Side Chains Against a DUF3168 Domain: A Minibinder Worked Through Its Mutants

The target is a DUF3168 domain-containing protein from Pseudomonadota, and the binder is a 65-residue minibinder. The site poses a mixed problem. Its helices offer small residues and a few polar ones, a tryptophan sits on a nearby loop, and another loop exposes backbone groups close to a glutamate. A binder must cover the greasy parts while giving the polar parts suitable partners. Every structure and every outcome below was computed from predicted interfaces; none has been measured.

Target sequence: MTLEVALTARASADVQLTDAIGAAGGWTRRLTGLPEITFQTVADPRPEHFKGFQPRQTTVQVDVWAATAGEAAALRERCIATFIKADVVEGVRFQRAVIANVRAGAEPEQSGEPQRFREEIARESIDIIFTHTPA

Starting binder sequence: STKDRLARETGFTVESFERNPDDPNSWIARFRDPRGEQEARWFAATEATAAAYARRYLRVLRARQ

Predicted complex (target, then binder):
Amino acid sequence: MTLEVALTARASADVQLTDAIGAAGGWTRRLTGLPEITFQTVADPRPEHFKGFQPRQTTVQVDVWAATAGEAAALRERCIATFIKADVVEGVRFQRAVIANVRAGAEPEQSGEPQRFREEIARESIDIIFTHTPA
Amino acid sequence: STKDRLARETGFTVESFERNPDDPNSWIARFRDPRGEQEARWFAATEATAAAYARRYLRVLRARQ
């Protein structure tokens, strides 16, 4: 069972998050509406062969996309509240996560044309370190 | 079929709903909205779970339109 399946299930179980975005919890090739969230794994080192088992630590970038900076910030806080908690889901045991970084920015429209006058997309990227073991 | 059920329940034209051939843990819905063909993906262990995610996503998207 992959970490991505478990994180999607966690996002989909949070009512406040799913009321805003439905059930987006994976890769979306294009944004189809706002707000949305997307995930990507940015570091997933494998433990060395060492005495005793250690939990895996996987860093996931969670991108939040919204029509305004205020909506993006609110969605960021909902994502943090959801993902920081310890949990057991889809065969994965999560310890309390670490929020390693938060970055904010604005993006041009997805169509690739610069329409910054009224159609900038607000984006926040959250690097979350998930410490997890098989459950 | 899953795509037909999604179309009925959400009001979108749903072109396909199938497992991602490049990532067996994810599922892809292809559907049409006023801007043209759209695509959305979810990680899920089963088709039933992925379809539930797709239905909820599309209902929220429909409500914004």
């Amino acid at each position: 069972m992959t970490l991505e399946v478990a994180l999607t299930a966690r996002a989909s179980a949070d009512v406040q998050l799913t009321d805003a975005i439905g059930a987006a919890g994976g890769w979306t090739r294009r944004l189809t509406g706002l707000p949305e969230i997307t995930f990507q794994t940015v570091a997933d080192p494998r433990p060395e062969h060492f005495k005793g088992f250690q939990p895996r630590q996987t860093t996931v970038q969670v991108d939040v996309w919204a029509a305004t900076a205020g909506e993006a910030a609110a969605l960021r806080e909902r994502c943090i509240a959801t993902f920081i908690k310890a949990d057991v889901v889809e065969g994965v045991r999560f310890q309390r996560a670490v929020i390693a970084n938060v970055r904010a920015g604005a993006e041009p429209e997805q169509s690739g044309e610069p329409q910054r006058f009224r159609e900038e997309i607000a984006r926040e990227s959250i690097d979350i370190i998930f410490t997890h073991t098989p459950a | 079929s899953t795509k037909d059920r999604l179309a009925r329940e959400t009001g979108f034209t749903v072109e396909s709903f199938e497992r991602n051939p490049d990532d067996p843990n994810s599922w892809i819905a292809r559907f049409r909205d006023p801007r043209g063909e759209q695509e959305a993906r979810w990680f899920a262990a089963t088709e039933a779970t992925a379809a539930a995610y797709a239905r909820r996503y599309l209902r929220v998207l429909r409500a914004r339109q």

In the starting model, the binder's F43 lay against the target's E4, V5 and W27, and its Y53 covered T8, S12 and A23. Along the same binder helix, Y57 hydrogen-bonded to the target's T32 and E36, while R56 and R64 reached backbone groups. This design was the first reference.

The first mutant carried F31D and D33Q. Judged against the reference, the pair was predicted to confer severely diminished binding. F31, on a binder strand, had rested against the target's T32, and D33, in the following loop, had only grazed it. The model could not place the mutant reliably. Swapping an aromatic ring for a charge probably removed useful nonpolar contact, though D33Q may have contributed.

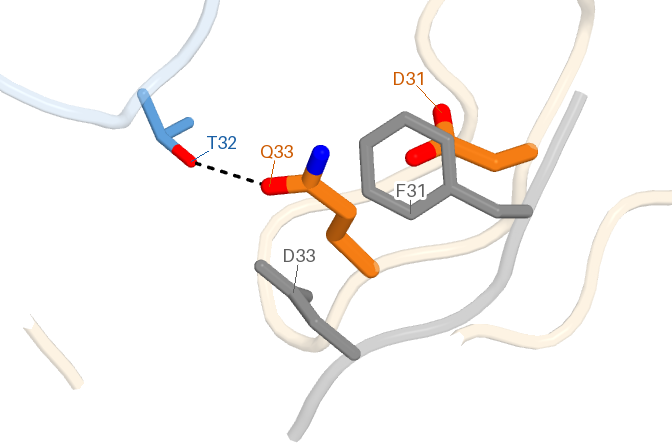
Close-up of F31D and D33Q near the target's T32, with old side chains gray, new ones orange and target residues blue. In every panel, a dashed line is a polar contact in that particular model; the text counts only contacts that most of the models share.

From the unchanged reference, the next mutant combined E37S and Y53H. The model's call was binding sharply down. E37, on a strand, had made only a glancing contact with the target's R30. Y53, on the second helix, had covered T8, S12 and A23. No trustworthy placement emerged; histidine's smaller, more polar ring may have filled this patch less well.

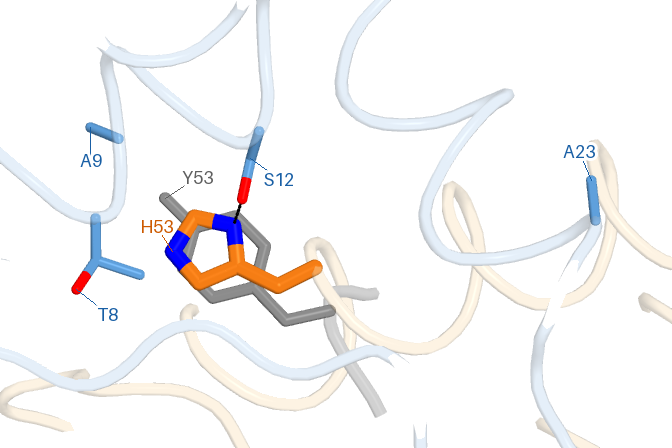
Close-up of Y53H beside the target's T8, A9, S12 and A23.

F43T and Y53L were then made together on the same reference. This variant looked, by prediction, like a far worse binder. The strand residue F43 had lain against the target's E4, V5 and W27, and Y53 had kept its helix contacts. Both changes removed an aromatic ring, a likely loss of contact surface, but the placement was too uncertain to divide the blame.

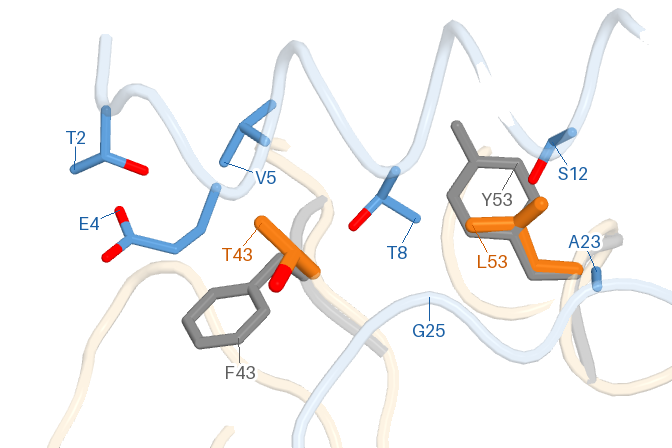
Close-up of F43T and Y53L, laid onto the earlier design's pose, near the target's E4, V5, T8, S12 and A23.

The next mutant paired E37V with R64E, and its predicted binding was much weaker than the reference's. Near the end of the second helix, R64 had hydrogen-bonded to the backbone of the target's A20, L34 and P35; E64 merely brushed L34. V37 made no steady contact. Elsewhere, Y57 gained contact with A23, but Y53 lost its own there, F31 left T32, and R35 lost its hydrogen bond to T32's backbone. Reversing the charge at position 64 probably cost the backbone contacts.

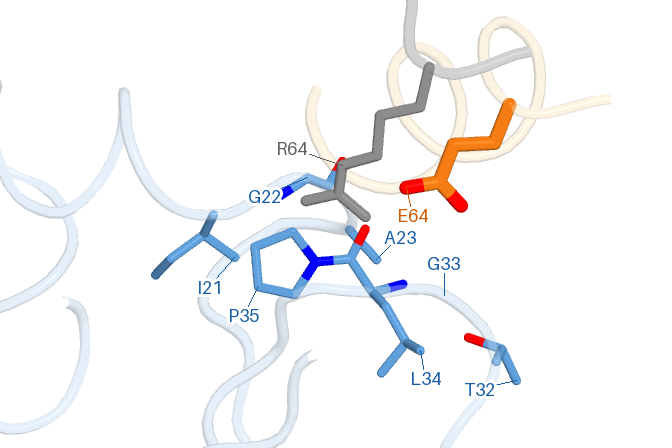
Close-up of R64E near the target's G33, L34 and P35.

Q38L and W42F, both on the third strand, came next. Judged against the reference, they were predicted to confer greatly diminished binding. Q38 had rested on the target's T32, while W42 had lightly touched A23, A24 and G25. The model settled on no dependable arrangement, so these modest starting contacts do not explain so large a drop.

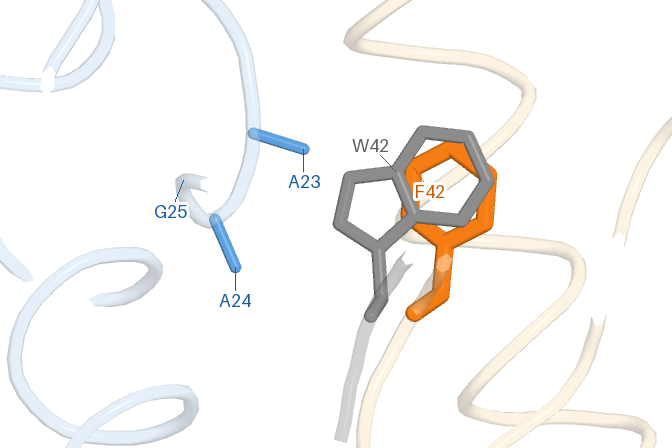
Close-up of W42F near the target's A23, A24 and G25.

R35F was tested with A44R, still on the starting reference. The predicted call was binding far down. R35, in a loop, had hydrogen-bonded to the backbone of the target's T32 and lain against that residue; A44, on a strand, had just met V5. Phenylalanine cannot replace arginine's side-chain hydrogen bond, a plausible part of the loss, but A44R added a bulky charge and the pose was unreliable.

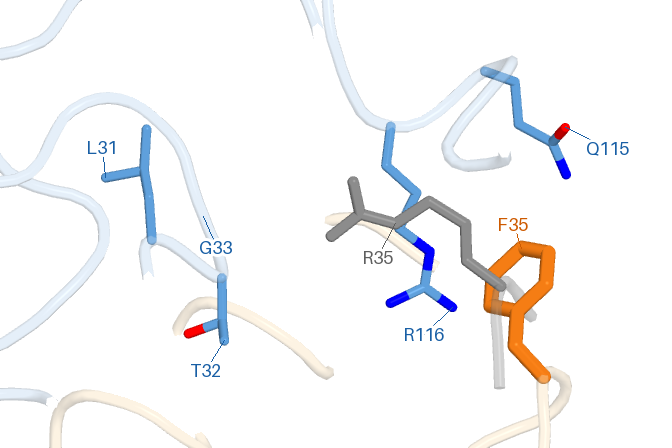
Close-up of R35F near the target's L31, T32 and G33.

F31I and A44I followed. This variant was modelled as a much worse binder than the reference. F31 had covered the target's T32, and A44 had sat at the edge of V5. Isoleucine stayed nonpolar at position 31 but lost the aromatic ring, which may have mattered. With no firm pose, A44I could be equally responsible.

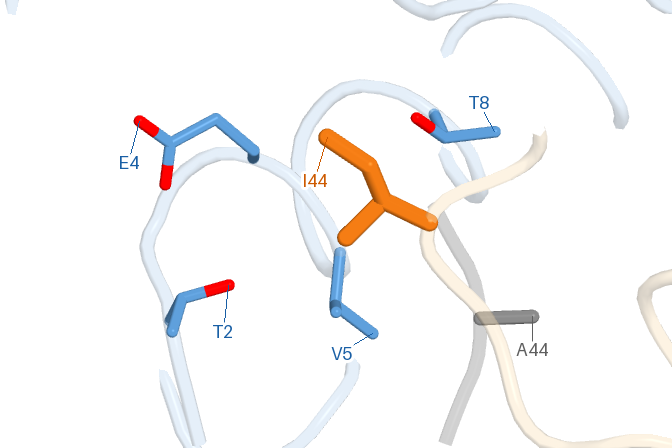
Close-up of A44I, laid onto the earlier design's pose, near the target's E4, V5 and T8.

The next mutant joined Y57R and L61M on the second helix. Its predicted binding improved on the reference. Y57 had hydrogen-bonded to the target's T32 and E36. R57 kept the hydrogen bond to T32, added others to the backbone of I21, G33 and P35, and formed a salt bridge with E36. M61 settled against T32, where L61 had only skimmed T32 and G33. Arginine's positive charge suits E36, a likely contributor, though the two changes were not separated. Both were carried into the new reference.

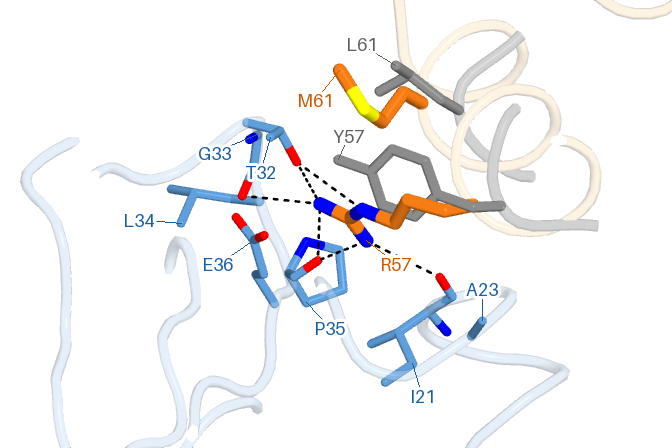
Close-up of Y57R and L61M near the target's I21, T32, G33, P35 and E36.

R56L was then combined with M61L, which restored the original leucine. Judged against the new reference, the pair was predicted to confer far poorer binding. On the second helix, R56 had hydrogen-bonded to the backbone of the target's S12 and rested on G22, while M61 had covered T32. Leucine at 56 cannot make that side-chain hydrogen bond, a probable cost, but no reliable pose showed what replaced it.

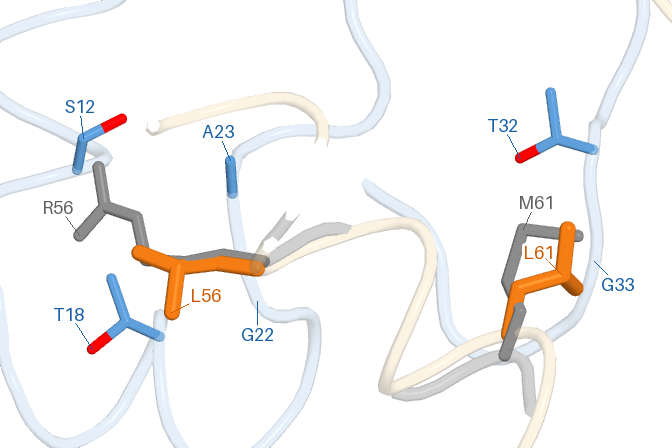
Close-up of R56L and M61L, laid onto the earlier design's pose, near the target's S12, G22, T32 and G33.

A7S and R57F came next. The predicted call was binding down, though less drastically than for many earlier mutants. Residue 7, on the first helix, had no steady target contact before or after. At 57, phenylalanine rested on the target's T32 but lost arginine's hydrogen bonds and its salt bridge with E36. A nonpolar ring probably could not repay those polar contacts. The reference stayed put.

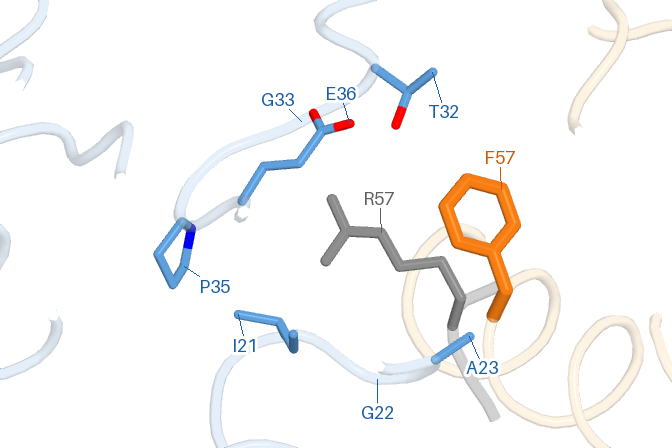
Close-up of R57F near the target's I21, T32, G33, P35 and E36.

E39H was tested alongside R57M, and this variant looked, in the predictions, like a far worse binder. E39, on the third strand, had only skirted the target's R30 and T32. R57 had held T32, E36 and several backbone groups. Methionine has neither the charge nor the hydrogen-bonding capacity of arginine, a likely handicap, although E39H clouds the comparison and the new pose was not dependable.

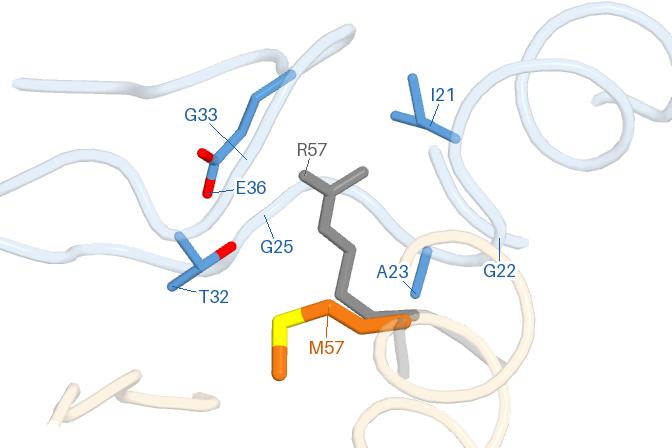
Close-up of R57M, laid onto the earlier design's pose, near the target's I21, T32, G33 and E36.

R41M and Y53I were introduced together. Predicted binding fell far below the reference. R41, on the third strand, had lain against the target's W27 and hydrogen-bonded to its backbone; Y53 had again covered T8, S12 and A23. One change removed a charged, hydrogen-bonding side chain and the other an aromatic ring. Either loss could have hurt, and the uncertain placement does not separate them.

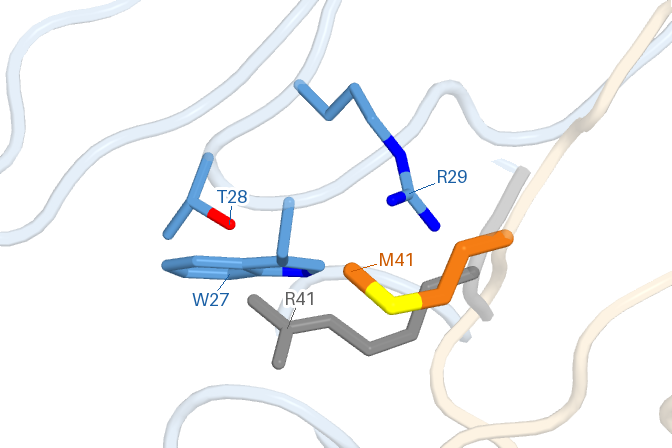
Close-up of R41M near the target's W27, T28 and R29.

A40R and Y53R formed the next pair. Judged against the reference, they were predicted to confer drastically reduced binding. A40, on the third strand, had just reached the target's T32, while Y53 had sat on T8, S12 and A23. Arginine brings a charge to a patch rich in small residues, probably a poor exchange for tyrosine's ring. The model offered no secure pose, and A40R added a second charge.

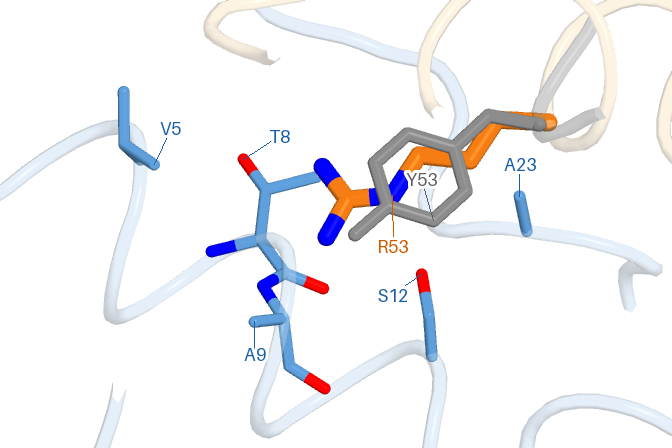
Close-up of Y53R, laid onto the earlier design's pose, near the target's T8, A9, S12 and A23.

F31Y was then paired with M61L, again restoring leucine at 61. The predicted call was binding up. Y31, like F31 in this reference, only grazed the target's T32. L61 covered both T32 and G33, whereas M61 had covered T32 alone. That added nonpolar contact may have helped, but contacts made by R41, V60 and R64 were lost elsewhere, so the explanation is incomplete. Y31 and L61 joined the reference.

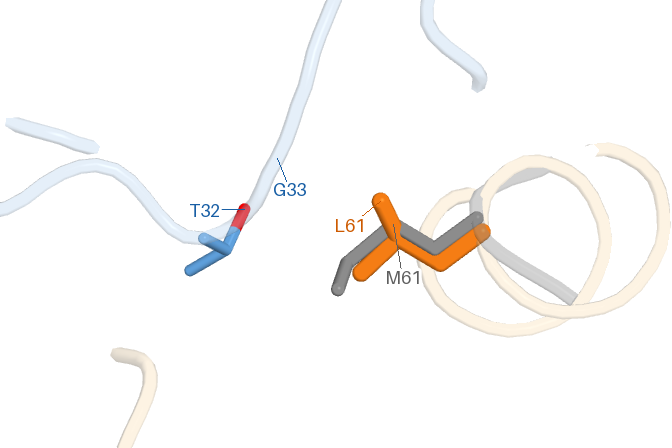
Close-up of M61L near the target's T32 and G33.

A7S returned, this time with D33T. The variant was modelled as a better binder than the reference. Neither position, on the first helix and in a loop respectively, steadily touched the target before or after, and R35 even lost its hydrogen bond to T32's backbone. The contacts therefore do not explain the gain. S7 and T33 were both carried forward.

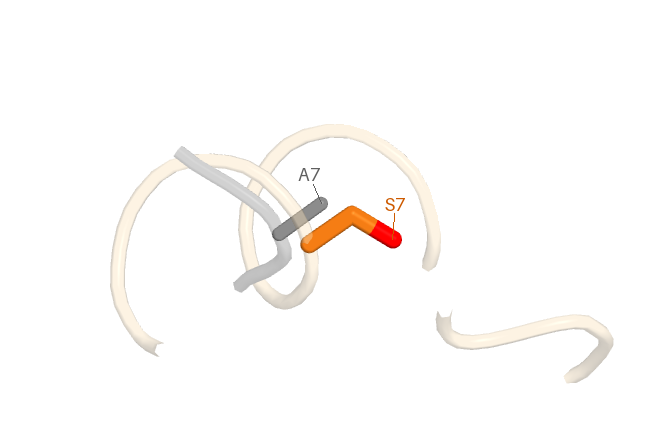
Close-up of A7S, with no target residue near enough to be drawn.

Y31L and F43Y were made on this updated reference, and predicted binding was weaker. Y31 had skimmed the target's T32, and L31 made no steady contact. Y43 still covered E4, V5 and W27, as F43 had. Q38 gained contact with T32, but R41 lost its hydrogen bond to W27's backbone. Tyrosine's extra hydroxyl may suit this largely nonpolar contact less well, though Y31L could also account for the drop.

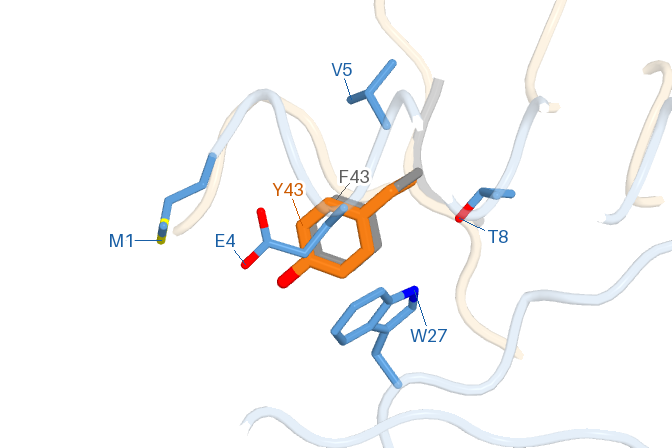
Close-up of F43Y near the target's M1, E4, V5 and W27.

R41Q and A45L came next. Judged against the reference, they were predicted to confer no real change in binding. Q41 lost the side-chain hydrogen bond to W27's backbone, but the binder's own backbone there now hydrogen-bonded to that of the target's G26. In the neighboring loop, L45 rested on V5, where A45 had only touched V5 and E90 in passing. Gains and losses may have offset each other. The reference was kept.

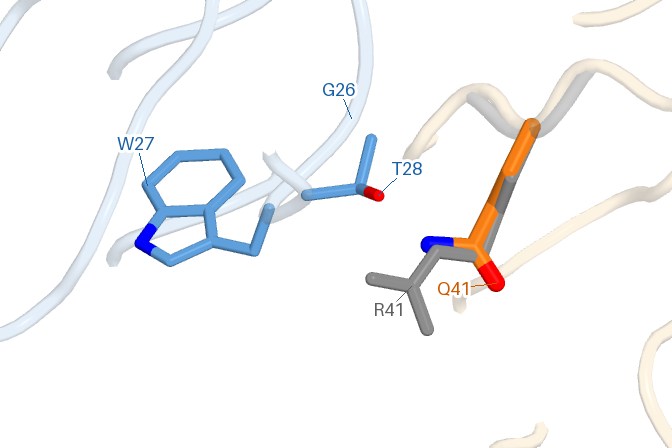
Close-up of R41Q near the target's G26, W27 and T28.

R57E and R64A followed, both on the second helix. The predicted call was binding sharply down. R57 had paired with the target's E36 and bonded to T32 and nearby backbone; R64 had hydrogen-bonded to L34's backbone and rested on P35. Placing glutamate near E36 would be expected to cause repulsion, while alanine is too short to replace R64's reach. No credible pose was available to weigh the two.

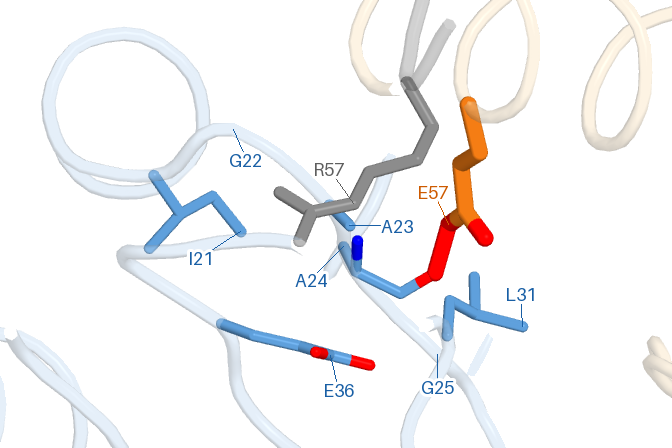
Close-up of R57E near the target's I21, G22, L31 and E36.

R35Y and R57K were also made on that reference. The variant looked, by prediction, like a much worse binder. Neither R35 nor Y35 made steady target contact. K57 kept the salt bridge with E36 and hydrogen bonds to the backbone of I21 and P35, but lost those to T32 and G33. R41 also lost its bond to W27's backbone. Lysine preserves the charge but offers fewer hydrogen-bonding groups, a likely part of the decline.

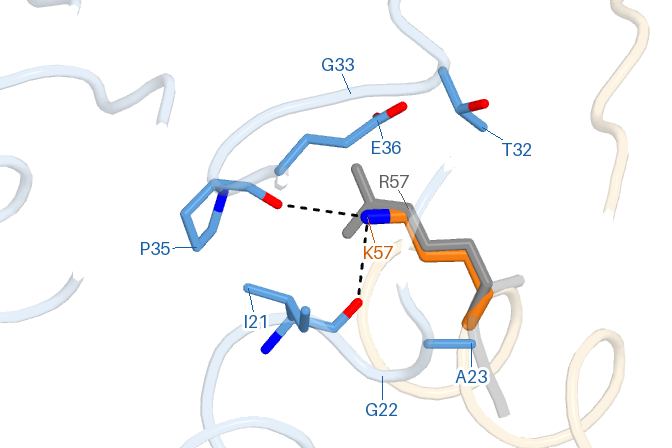
Close-up of R57K near the target's I21, T32, G33, P35 and E36.

The overall best was therefore the A7S and D33T mutant, which also carried Y57R and F31Y, with L61 back at its original identity. It was predicted to bind far better than the starting design, through a confidently modelled interface.

Final binder sequence: STKDRLSRETGFTVESFERNPDDPNSWIARYRTPRGEQEARWFAATEATAAAYARRRLRVLRARQ

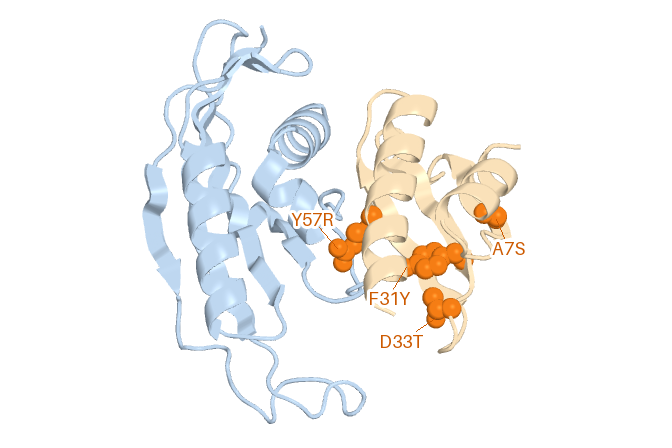
The whole final complex, with the target pale blue, the binder pale orange and side chains that differ from the start as orange spheres.

What the predictions favor is a second binder helix that combines an aromatic residue with well-placed arginines. Y53 covers the target's T8, S12 and A23; histidine, leucine, isoleucine and arginine there all accompanied large losses, though always beside another change. R57 suits E36 and the nearby backbone. Phenylalanine, methionine, glutamate and lysine all fared worse, so charge alone appears insufficient, and an acid is especially suspect. R56 and R64 also favor side chains that can reach backbone groups.

At 43, phenylalanine is the safest choice against E4, V5 and W27: mutants with threonine or tyrosine both declined. Position 61 accepts leucine or methionine against T32. An aromatic residue seems preferable at 31, despite its slight contact, since aspartate, isoleucine and leucine all appeared in weaker mutants. Position 41 may be more forgiving, as glutamine held level alongside A45L. The benefit of S7 and T33 remains unexplained. Because the changes came in pairs, these are leanings to test one at a time, not settled rules.